# Substitutions in a minibinder against YceD

The target is the large ribosomal RNA subunit accumulation protein YceD.

Target sequence: MSKAPIVELPRSVDPNKLAEQNTTLEGVIPFRGLSRFREAVPGLPEDGECSVKLSFYRDGERRRIVSGELSAPVILECQRCMGDMQVTLESRFDLGLVISDEQAQRLPKALEPFLVEDFNADLWAMVEDELLLVLPPFPLHEREECPAKEDLEALEVPEATEEPETEQRKENPFSVLAGLKTTKH

Starting binder sequence: QRRERAERRREQNERLKFRLQRTIDQLEEIIEWIRKNGSPAQARRFVKRYEEQKKEYQELYRELERENRRQ

Here is the predicted structure of the unmutated complex.
């Protein structure tokens, strides 16, 4: 028997209906559909994907909640050795579904808000927000796990060679800002 | 030989500190932008996480300074 087909997470949903129905969605989001995340992580493979599980429900206070888990294998650049780091980004998050900033202000502090407009949520953008939040802005190997290139080859490291390429690749902070400027009309 | 390795290690740490300080400054800029332009909900979620990251990187910066003094 062949493996079951890969199921993409639905993109546009009515999250309030899903919460009333106590629905769990599980699937993948291809990186090619995450434009903000691709800008933040240079060199992502086009066939890479994020695994996602979202549970929609109402809590004991009758708030509409989405609880999510995500996992995304990526390659980042260590800022100590400038070599590749294979990293699986992981997160668990809980969001309160709200329709206005006023409602968001009434949520308890522990519950992060997600603004829902016109009975519609873009779940790919929701997950992309969390991916951007867990992405380390200064990736580093653990000190002992970092390749020991500094011992032998750093005696005459040409600074000019490293600076131009490194500066061209490091634009992640502005990509994160762009990701947070979602429309609030 | 050993002195040269120690001097290279110190220089590498100083370059790392320079890059790290740039990242800390960028986090401060992001936090300020969110506080001024984001909704209160966005500020609660994103600012808290970026402040925690900034604190961790400031501690790493101090660790690198201590390391260079011991050498």
């Amino acid at each position: 028997m062949s493996k079951a087909p890969i199921v993409e997470l639905p993109r546009s949903v009515d999250p309030n209906k899903l919460a009333e129905q106590n629905t769990t969605l599980e699937g993948v989001i291809p990186f090619r559909g995450l434009s903000r995340f691709r800008e933040a992580v240079p060199g992502l493979p086009e066939d890479g994907e994020c695994s996602v599980k979202l549970s929609f429900y109402r809590d004991g206070e009758r708030r509409r909640i989405v609880s999510g888990e995500l996992s995304a294998p990526v390659i980042l650049e260590c800022q100590r050795c400038m070599g590749d780091m294979q990293v699986t980004l992981e997160s668990r998050f809980d969001l309160g579904l709200v329709i206005s900033d006023e409602q968001a202000q009434r949520l308890p502090k522990a519950l992060e808000p997600f603004l829902v407009e016109d009975f519609n949520a873009d779940l790919w953008a929701m997950v992309e927000d969390e991916l951007l939040l867990v992405l380390p802005p200064f990736p580093l190997h653990e000190r002992e796990e970092c390749p020991a290139k500094e011992d032998l080859e750093a005696l005459e490291v040409p600074e000019a060679t490293e600076e131009p390429e490194t500066e061209q690749r490091k634009e992640n902070p502005f990509s994160v800002l762009a990701g947070l400027k979602t429309t609030k009309h | 030989q050993r002195r040269e390795r120690a001097e290279r290690r110190r220089e590498q740490n100083e370059r790392l500190k320079f890059r790290l300080q740039r990242t800390i400054d960028q986090l401060e800029e992001i936090i300020e932008w969110i506080r001024k332009n984001g909704s209160p909900a966005q500020a609660r979620r994103f600012v808290k996480r970026y402040e925690e990251q900034k604190k961790e990187y400031q501690e790493l910066y101090r660790e690198l300074e201590r390391e260079n003094r011991r050498q």

All structures and outcomes here are computed predictions, and none has been tested experimentally.

## Helix 2 and the helix 1 contacts with target Phe138

Trial 1 changes Arg44 to Glu in binder helix 2, where the arginine hydrogen bonds to the backbone of target Ala104 and Pro108. Once this variant is adopted, the binder is predicted to bind far more loosely than its parent, the best design so far. Glu44 finds no lasting partner, the binder shifts, and its Arg49 loses a salt bridge to target Glu112. A carboxylate cannot donate those hydrogen bonds, and probably sits poorly near the target's acidic residues.

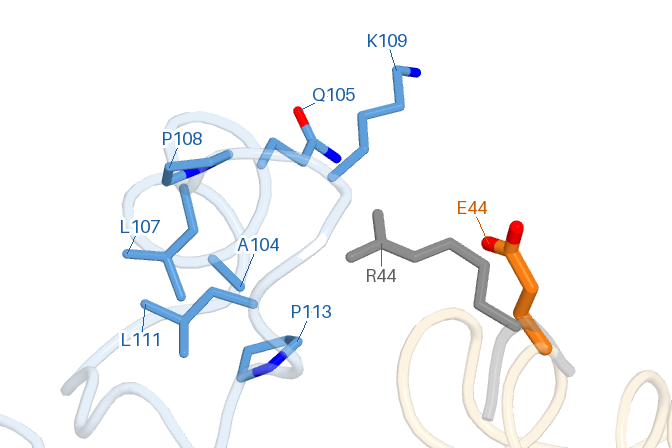
Arg44 to Glu near target Ala104 and Pro108, with the old side chain gray, the new one orange and target residues blue. Dashes in these pictures mark polar contacts in a single prediction; the text goes by what most predictions agree on, which may be fewer bonds.

Trial 2 changes Leu20 to Phe in helix 1, where the leucine rests against target Phe138. The variant shows much poorer predicted binding. It cannot be placed reliably on the target, so there are no new contacts to read. My guess is that the rigid ring is too bulky for the space leucine fills.

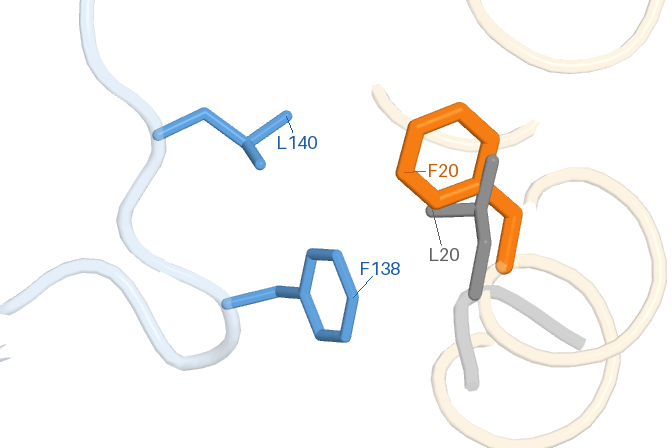
Leu20 to Phe beside target Phe138 and Leu140.

Trial 3 pairs Arg8 to Asn in helix 1 with Phe46 to Leu in helix 2. Arg8 only grazes target Leu152, while Phe46 lies against target Leu133. Given both substitutions, the model would expect greatly diminished binding. No dependable binding mode emerges. Losing aromatic surface at position 46 is a plausible cause, but the two effects cannot be separated.

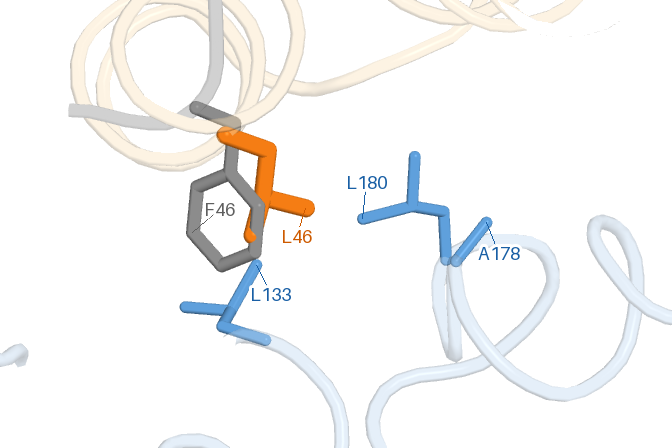
Phe46 to Leu with target Leu133, Ala178 and Leu180.

Trial 4 changes Arg5 to Lys and Leu16 to Arg, both in helix 1. Arg5 has no regular partner, whereas Leu16 nestles among target Gln79, Arg80 and Phe138. When you put these into the binder, predicted affinity falls sharply, and its position on the target becomes uncertain. I suspect Arg16, which would replace nonpolar packing with a positive charge beside target Arg80.

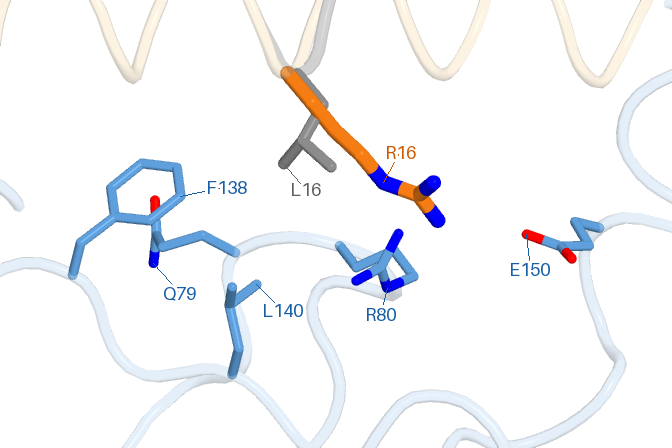
Leu16 to Arg, laid onto the parent's pose, with target Gln79, Arg80 and Phe138.

Trial 5 changes Arg45 to Tyr in helix 2. The arginine lies along target Leu95, Glu112 and Leu133 and forms salt bridges with Glu112 and Glu130. The substitution is predicted to destabilize the complex. In a shifted pose, Tyr45 keeps the packing and hydrogen bonds to target Glu130, but both salt bridges go, and binder Lys48 replaces Arg49 as a partner for target Glu112. This acidic patch seems to want charge as well as bulk.

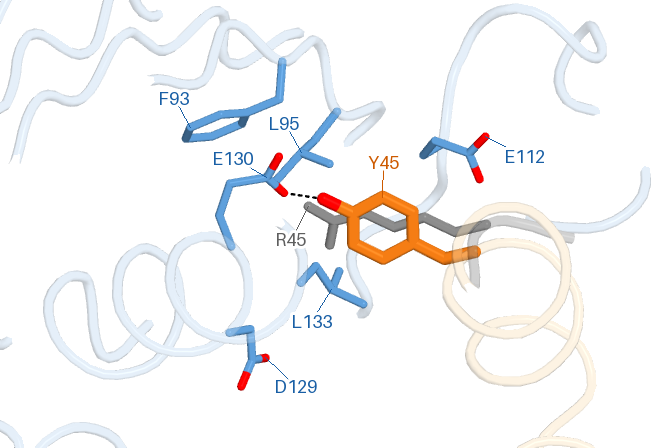
Arg45 to Tyr among target Leu95, Glu112, Glu130 and Leu133.

Trial 6 combines Leu20 to Met with Arg49 to Ile. Leu20 contacts target Phe138, and Arg49, in helix 2, pairs with target Glu112 and Glu130 while leaning on Leu133. With this variant adopted, the binder is expected to bind much more loosely. The model settles on no trustworthy arrangement. Isoleucine cannot replace the salt bridges, although the flexible methionine may also contribute.

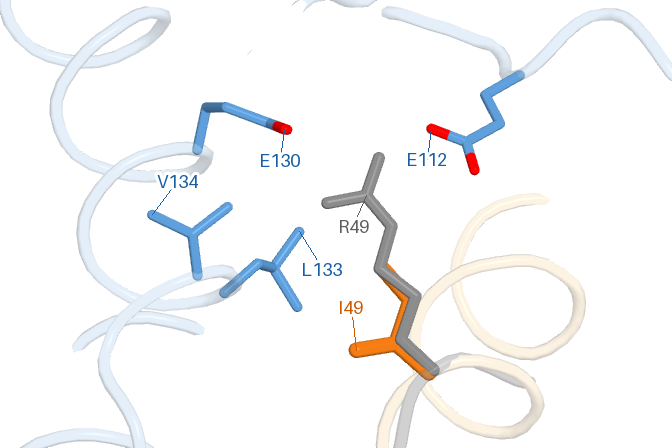
Arg49 to Ile, laid onto the parent's pose, with target Glu112, Glu130 and Leu133.

Trial 7 changes Gln42 to Glu near the start of helix 2, where the glutamine just brushes target Leu180. The variant shows far better predicted binding and becomes the parent.

Glu42 itself makes only glancing contact with target Arg36, too little to explain the gain. The binder repositions, however, bringing its Gln26 and Ile30 onto target Val176 and its Leu27 onto target Pro137. This broader helix 1 footprint probably outweighs the loss of binder Arg44's hydrogen bonds to the target backbone and of Arg49's bridge to target Glu112.

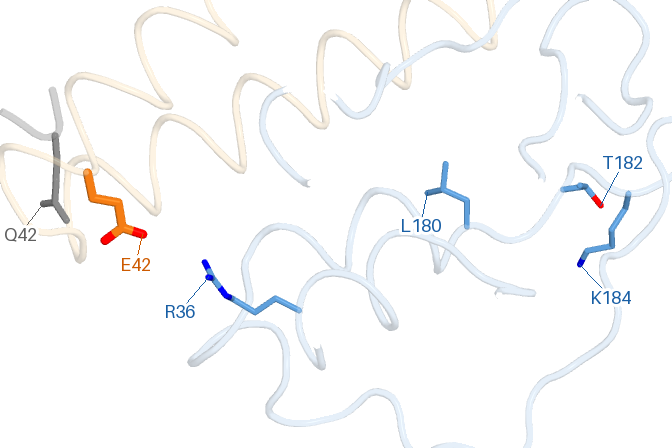
Gln42 to Glu with target Arg36, Leu180 and Lys184.

## Along the helix 1 face and its margins

Trial 8 changes Leu16 to Ala in the new parent, where the leucine sits against target Arg80 and Phe138. Given this substitution, the model would expect severely diminished binding. Ala16 hardly reaches target Phe138, which suggests that the position needs a nonpolar side chain long enough to fill the gap.

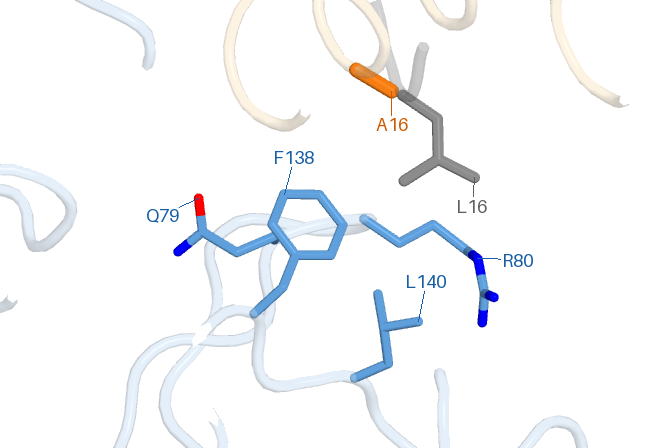
Leu16 to Ala beside target Arg80 and Phe138.

Trial 9 changes Arg8 to His and Leu27 to Glu. In this parent, Arg8 forms a salt bridge with target Asp151, and Leu27 covers target Pro137. When you put both into the binder, computed affinity drops steeply. His8 holds no consistent contact, and Glu27 only skims the proline. Either the lost ion pair or the charge at a nonpolar contact could be responsible.

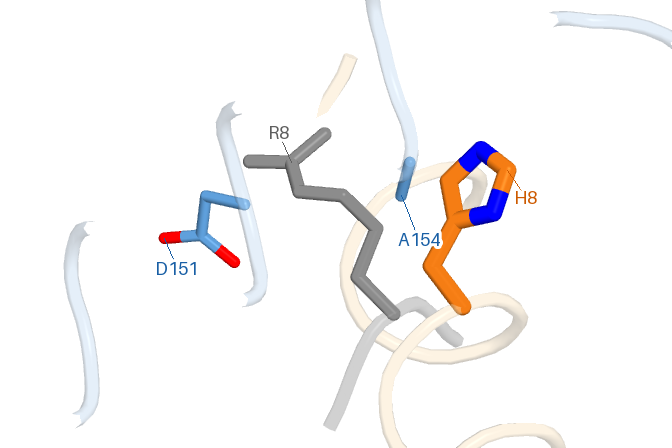
Arg8 to His near target Asp151 and Ala154.

Trial 10 changes Arg22 to Lys in helix 1, where the arginine hydrogen bonds to the backbone of target Lys181. The substitution leaves the predicted stability of the complex about the same, and the parent stays. Lys22 gives up that bond and just brushes target Leu180, while binder Glu42 comes near the like charge of target Asp129. The hydrogen bond appears to be worth little.

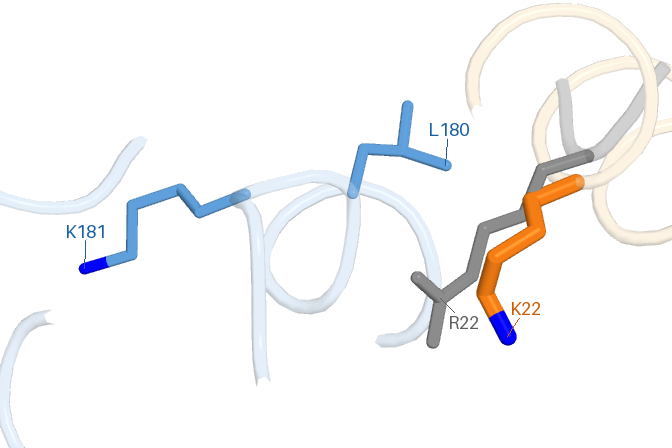
Arg22 to Lys beside target Leu180 and Lys181.

Trial 11 combines Thr23 to Glu with Glu42 to Arg. Thr23, in helix 1, fits against target Pro137 and Phe138, and Glu42 lightly touches target Arg36. Once the pair is adopted, the binder is predicted to bind far more loosely, with no well-defined placement. Glu23 would press a charge onto a nonpolar surface, and Arg42 reverses the charge introduced in trial 7, so either might be enough.

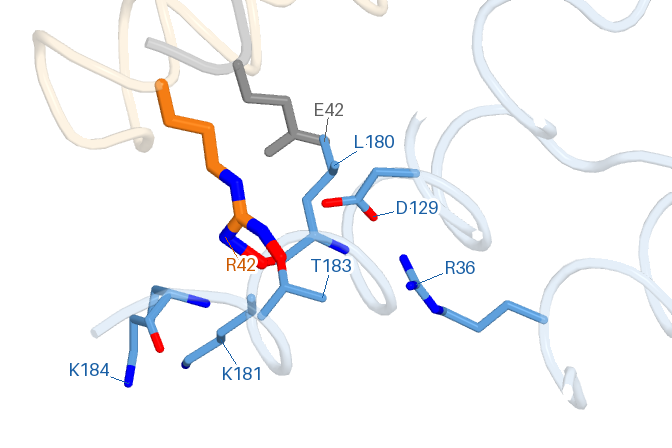
Glu42 to Arg with target Arg36, Asp129 and Lys184.

Trial 12 changes Gln12 to Leu in helix 1 and Ala41 to Val in helix 2. Both make marginal contacts, Gln12 with target Ala148 and Asp151, and Ala41 with target Pro113. The variant shows much poorer modelled binding and no reliable docking. Such light contacts do not explain a loss this large. Leucine may be out of place among polar neighbors, or the branched valine may crowd the start of helix 2.

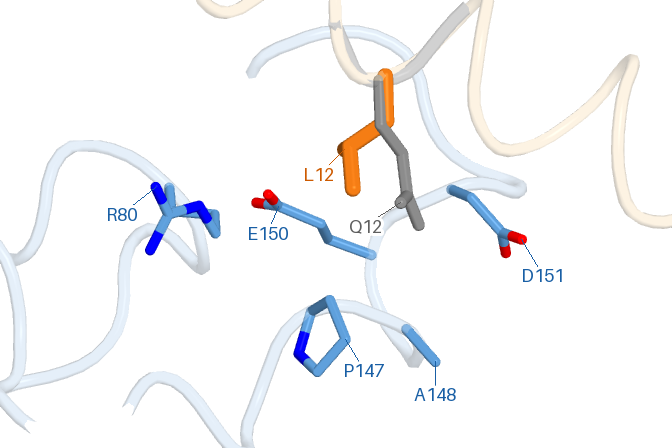
Gln12 to Leu, laid onto the parent's pose, with target Arg80, Ala148 and Asp151.

## Position 57 and the target's Pro137 loop

Trial 13 changes Gln26 to His and Tyr57 to Trp. Gln26, in helix 1, contacts target Val176 and hydrogen bonds to its backbone. Tyr57, in helix 2, covers target Pro137 and Phe138 and hydrogen bonds to the latter's backbone. Given this pair, the model would expect diminished binding.

Both new residues keep the packing but lose the hydrogen bonds. Helix 2 also trades contacts: binder Arg49 regains its bridge to target Glu112, while binder Phe46 leaves target Leu132. The lost bonds or the larger rings may be the cause.

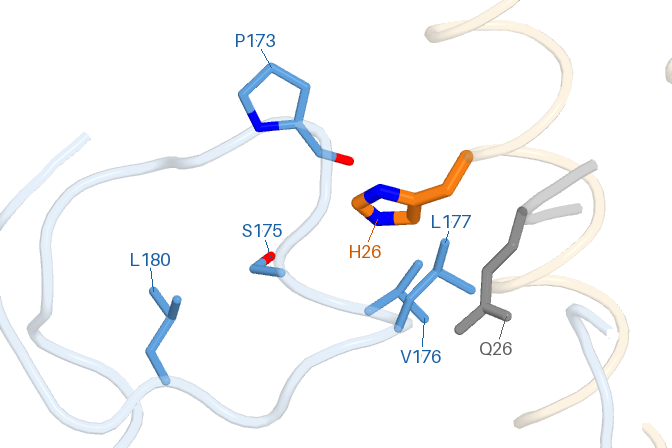
Gln26 to His near target Pro173, Val176 and Leu177.

Trial 14 changes Gln12 to Glu and Tyr57 to Leu. Gln12 sits at the fringe of target Ala148 and Asp151, and Tyr57 lies over target Pro137 and Phe138 with its hydrogen bond. When you put these into the binder, predicted affinity rises, and both join Glu42 in the parent.

Glu12 forms salt bridges with target Arg80 and Arg143, and Leu57 keeps the packing without the hydrogen bond. Binder Ala41 gains a backbone hydrogen bond to target Asp101, while binder Arg9 meets target Arg143 despite their like charges. The new salt bridges are an attractive explanation, but neither substitution is tested alone.

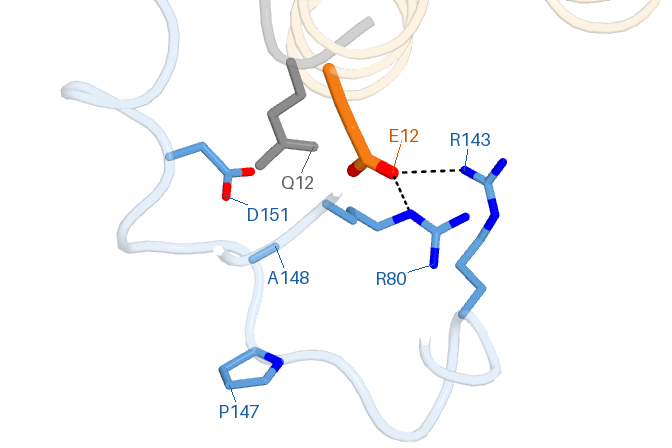
Gln12 to Glu with target Arg80, Arg143 and Asp151.

## The target's C-terminal segment and the Asp101 helix

Trial 15 changes Ile30 to Gln and Pro40 to Ile. Ile30, in helix 1, nestles against target Phe174, Val176 and Leu177, and Pro40 begins helix 2 against target Asp101. The pair leaves the modelled complex about as stable as before and is not kept.

The pose moves, with Gln30 meeting target Leu180, and Ile40 contacting target Gln105 and Asp101 and making a backbone hydrogen bond to the latter. Binder Arg44 gains contacts with target Ala104 and Leu107, while binder Gln26 and Leu27 leave target Val176 and Pro137. Gains and losses may simply cancel.

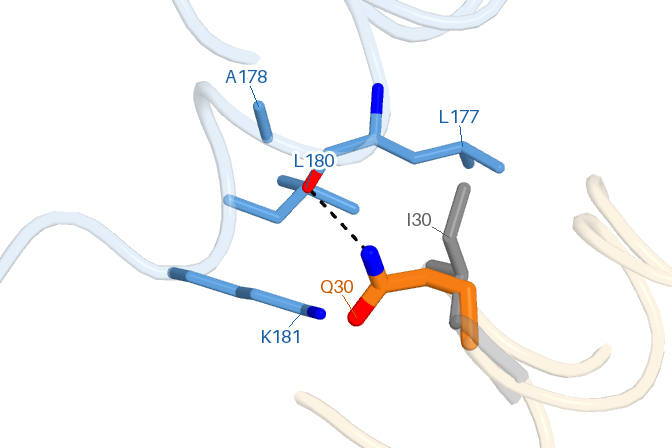
Ile30 to Gln, with the parent laid onto the new pose, near target Leu177 and Leu180.

Trial 16 makes Ile30 to Gln alone, again replacing the residue that contacts target Phe174, Val176 and Leu177. With this variant adopted, the binder is predicted to bind much as before, so the parent stands. Gln30 has no persistent partner, and the shifted binder again loses its Gln26 and Leu27 contacts. Evidently Ile40 is not needed as compensation, and this patch looks dispensable in the present parent.

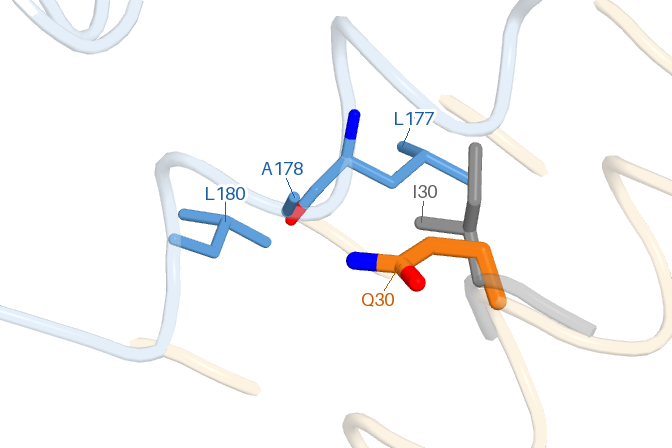
Ile30 to Gln, with the parent laid onto the new pose, beside target Leu177, Ala178 and Leu180.

Trial 17 changes Arg22 to Ile and Thr23 to Val. Arg22 now has no stable contact, while Thr23 still rests on target Pro137 and Phe138. The variant shows essentially unchanged predicted binding and is not carried forward. Val23 preserves that packing, both new residues reach target Leu180, and binder Ala41 loses its hydrogen bond to target Asp101. Valine closely matches threonine in shape, so shape probably matters more here than the hydroxyl.

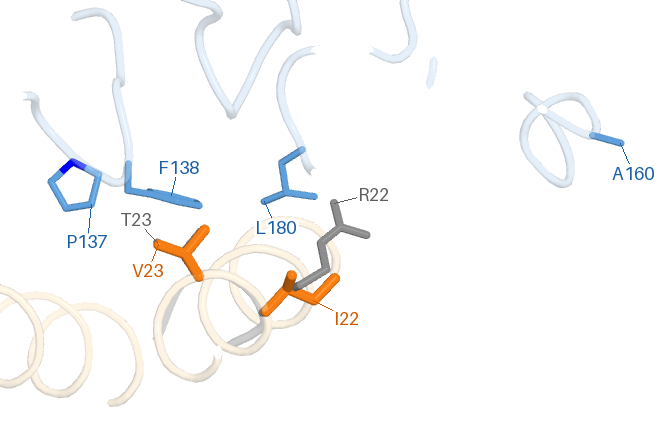
Thr23 to Val and Arg22 to Ile with target Pro137, Phe138 and Leu180.

Trial 18 changes Asp25 to Arg and Pro40 to Ile. Asp25, in helix 1, makes no sustained contact, and Pro40 touches target Asp101. Given both, the model would expect roughly unaltered binding, and the parent is retained. Arg25 stays unengaged, while Ile40 again contacts target Asp101 and Gln105 and adds its backbone hydrogen bond. As the pose shifts, binder Gln26 moves from target Val176 to Pro173 and Phe174. This end of the interface seems to allow several comparable arrangements.

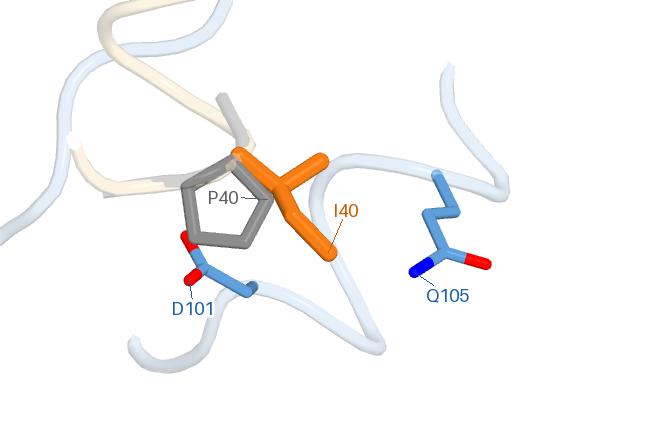
Pro40 to Ile, with the parent laid onto the new pose, beside target Asp101 and Gln105.

## The whole interface

The best design is the one from trial 14, carrying Gln12 to Glu, Gln42 to Glu and Tyr57 to Leu. It is predicted to bind far better than the starting binder, with a confidently modelled interface.

Final binder sequence: QRRERAERRREENERLKFRLQRTIDQLEEIIEWIRKNGSPAEARRFVKRYEEQKKELQELYRELERENRRQ

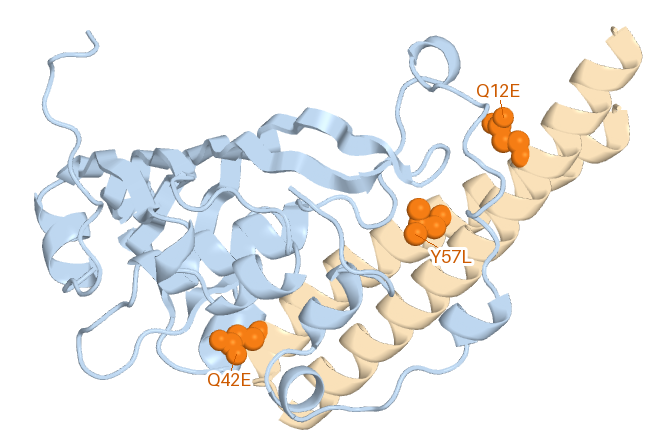
The final complex, with the target pale blue, the binder pale orange and the side chains that differ from the start as orange spheres.

The predictions favor a close-fitting, largely nonpolar surface around target Pro137 and Phe138, supplied by binder positions 16, 20, 23 and 57. Leucine suits 16 and 20, threonine or valine fits 23, and leucine serves at 57, at least alongside Glu12.

Around that core, they favor complementary charge. Binder Arg45 and Arg49 meet target Glu112 and Glu130, and join binder Phe46 in covering target Leu133. Binder Glu12 pairs with target Arg80 and Arg143, and binder Glu67 also reaches the latter. Glutamate is strongly favored over glutamine at binder position 42, apparently through its effect on the pose. Binder positions 22, 25, 30 and 40 tolerate the substitutions tried.

The predictions argue against alanine at binder position 16, phenylalanine at 20, glutamate at 44 and tyrosine at 45. With less certainty, because the evidence comes from paired substitutions, they also favor keeping charge out of positions 16, 23 and 27, avoiding arginine at 42, and retaining the ring at 46 and the positive charge at 49.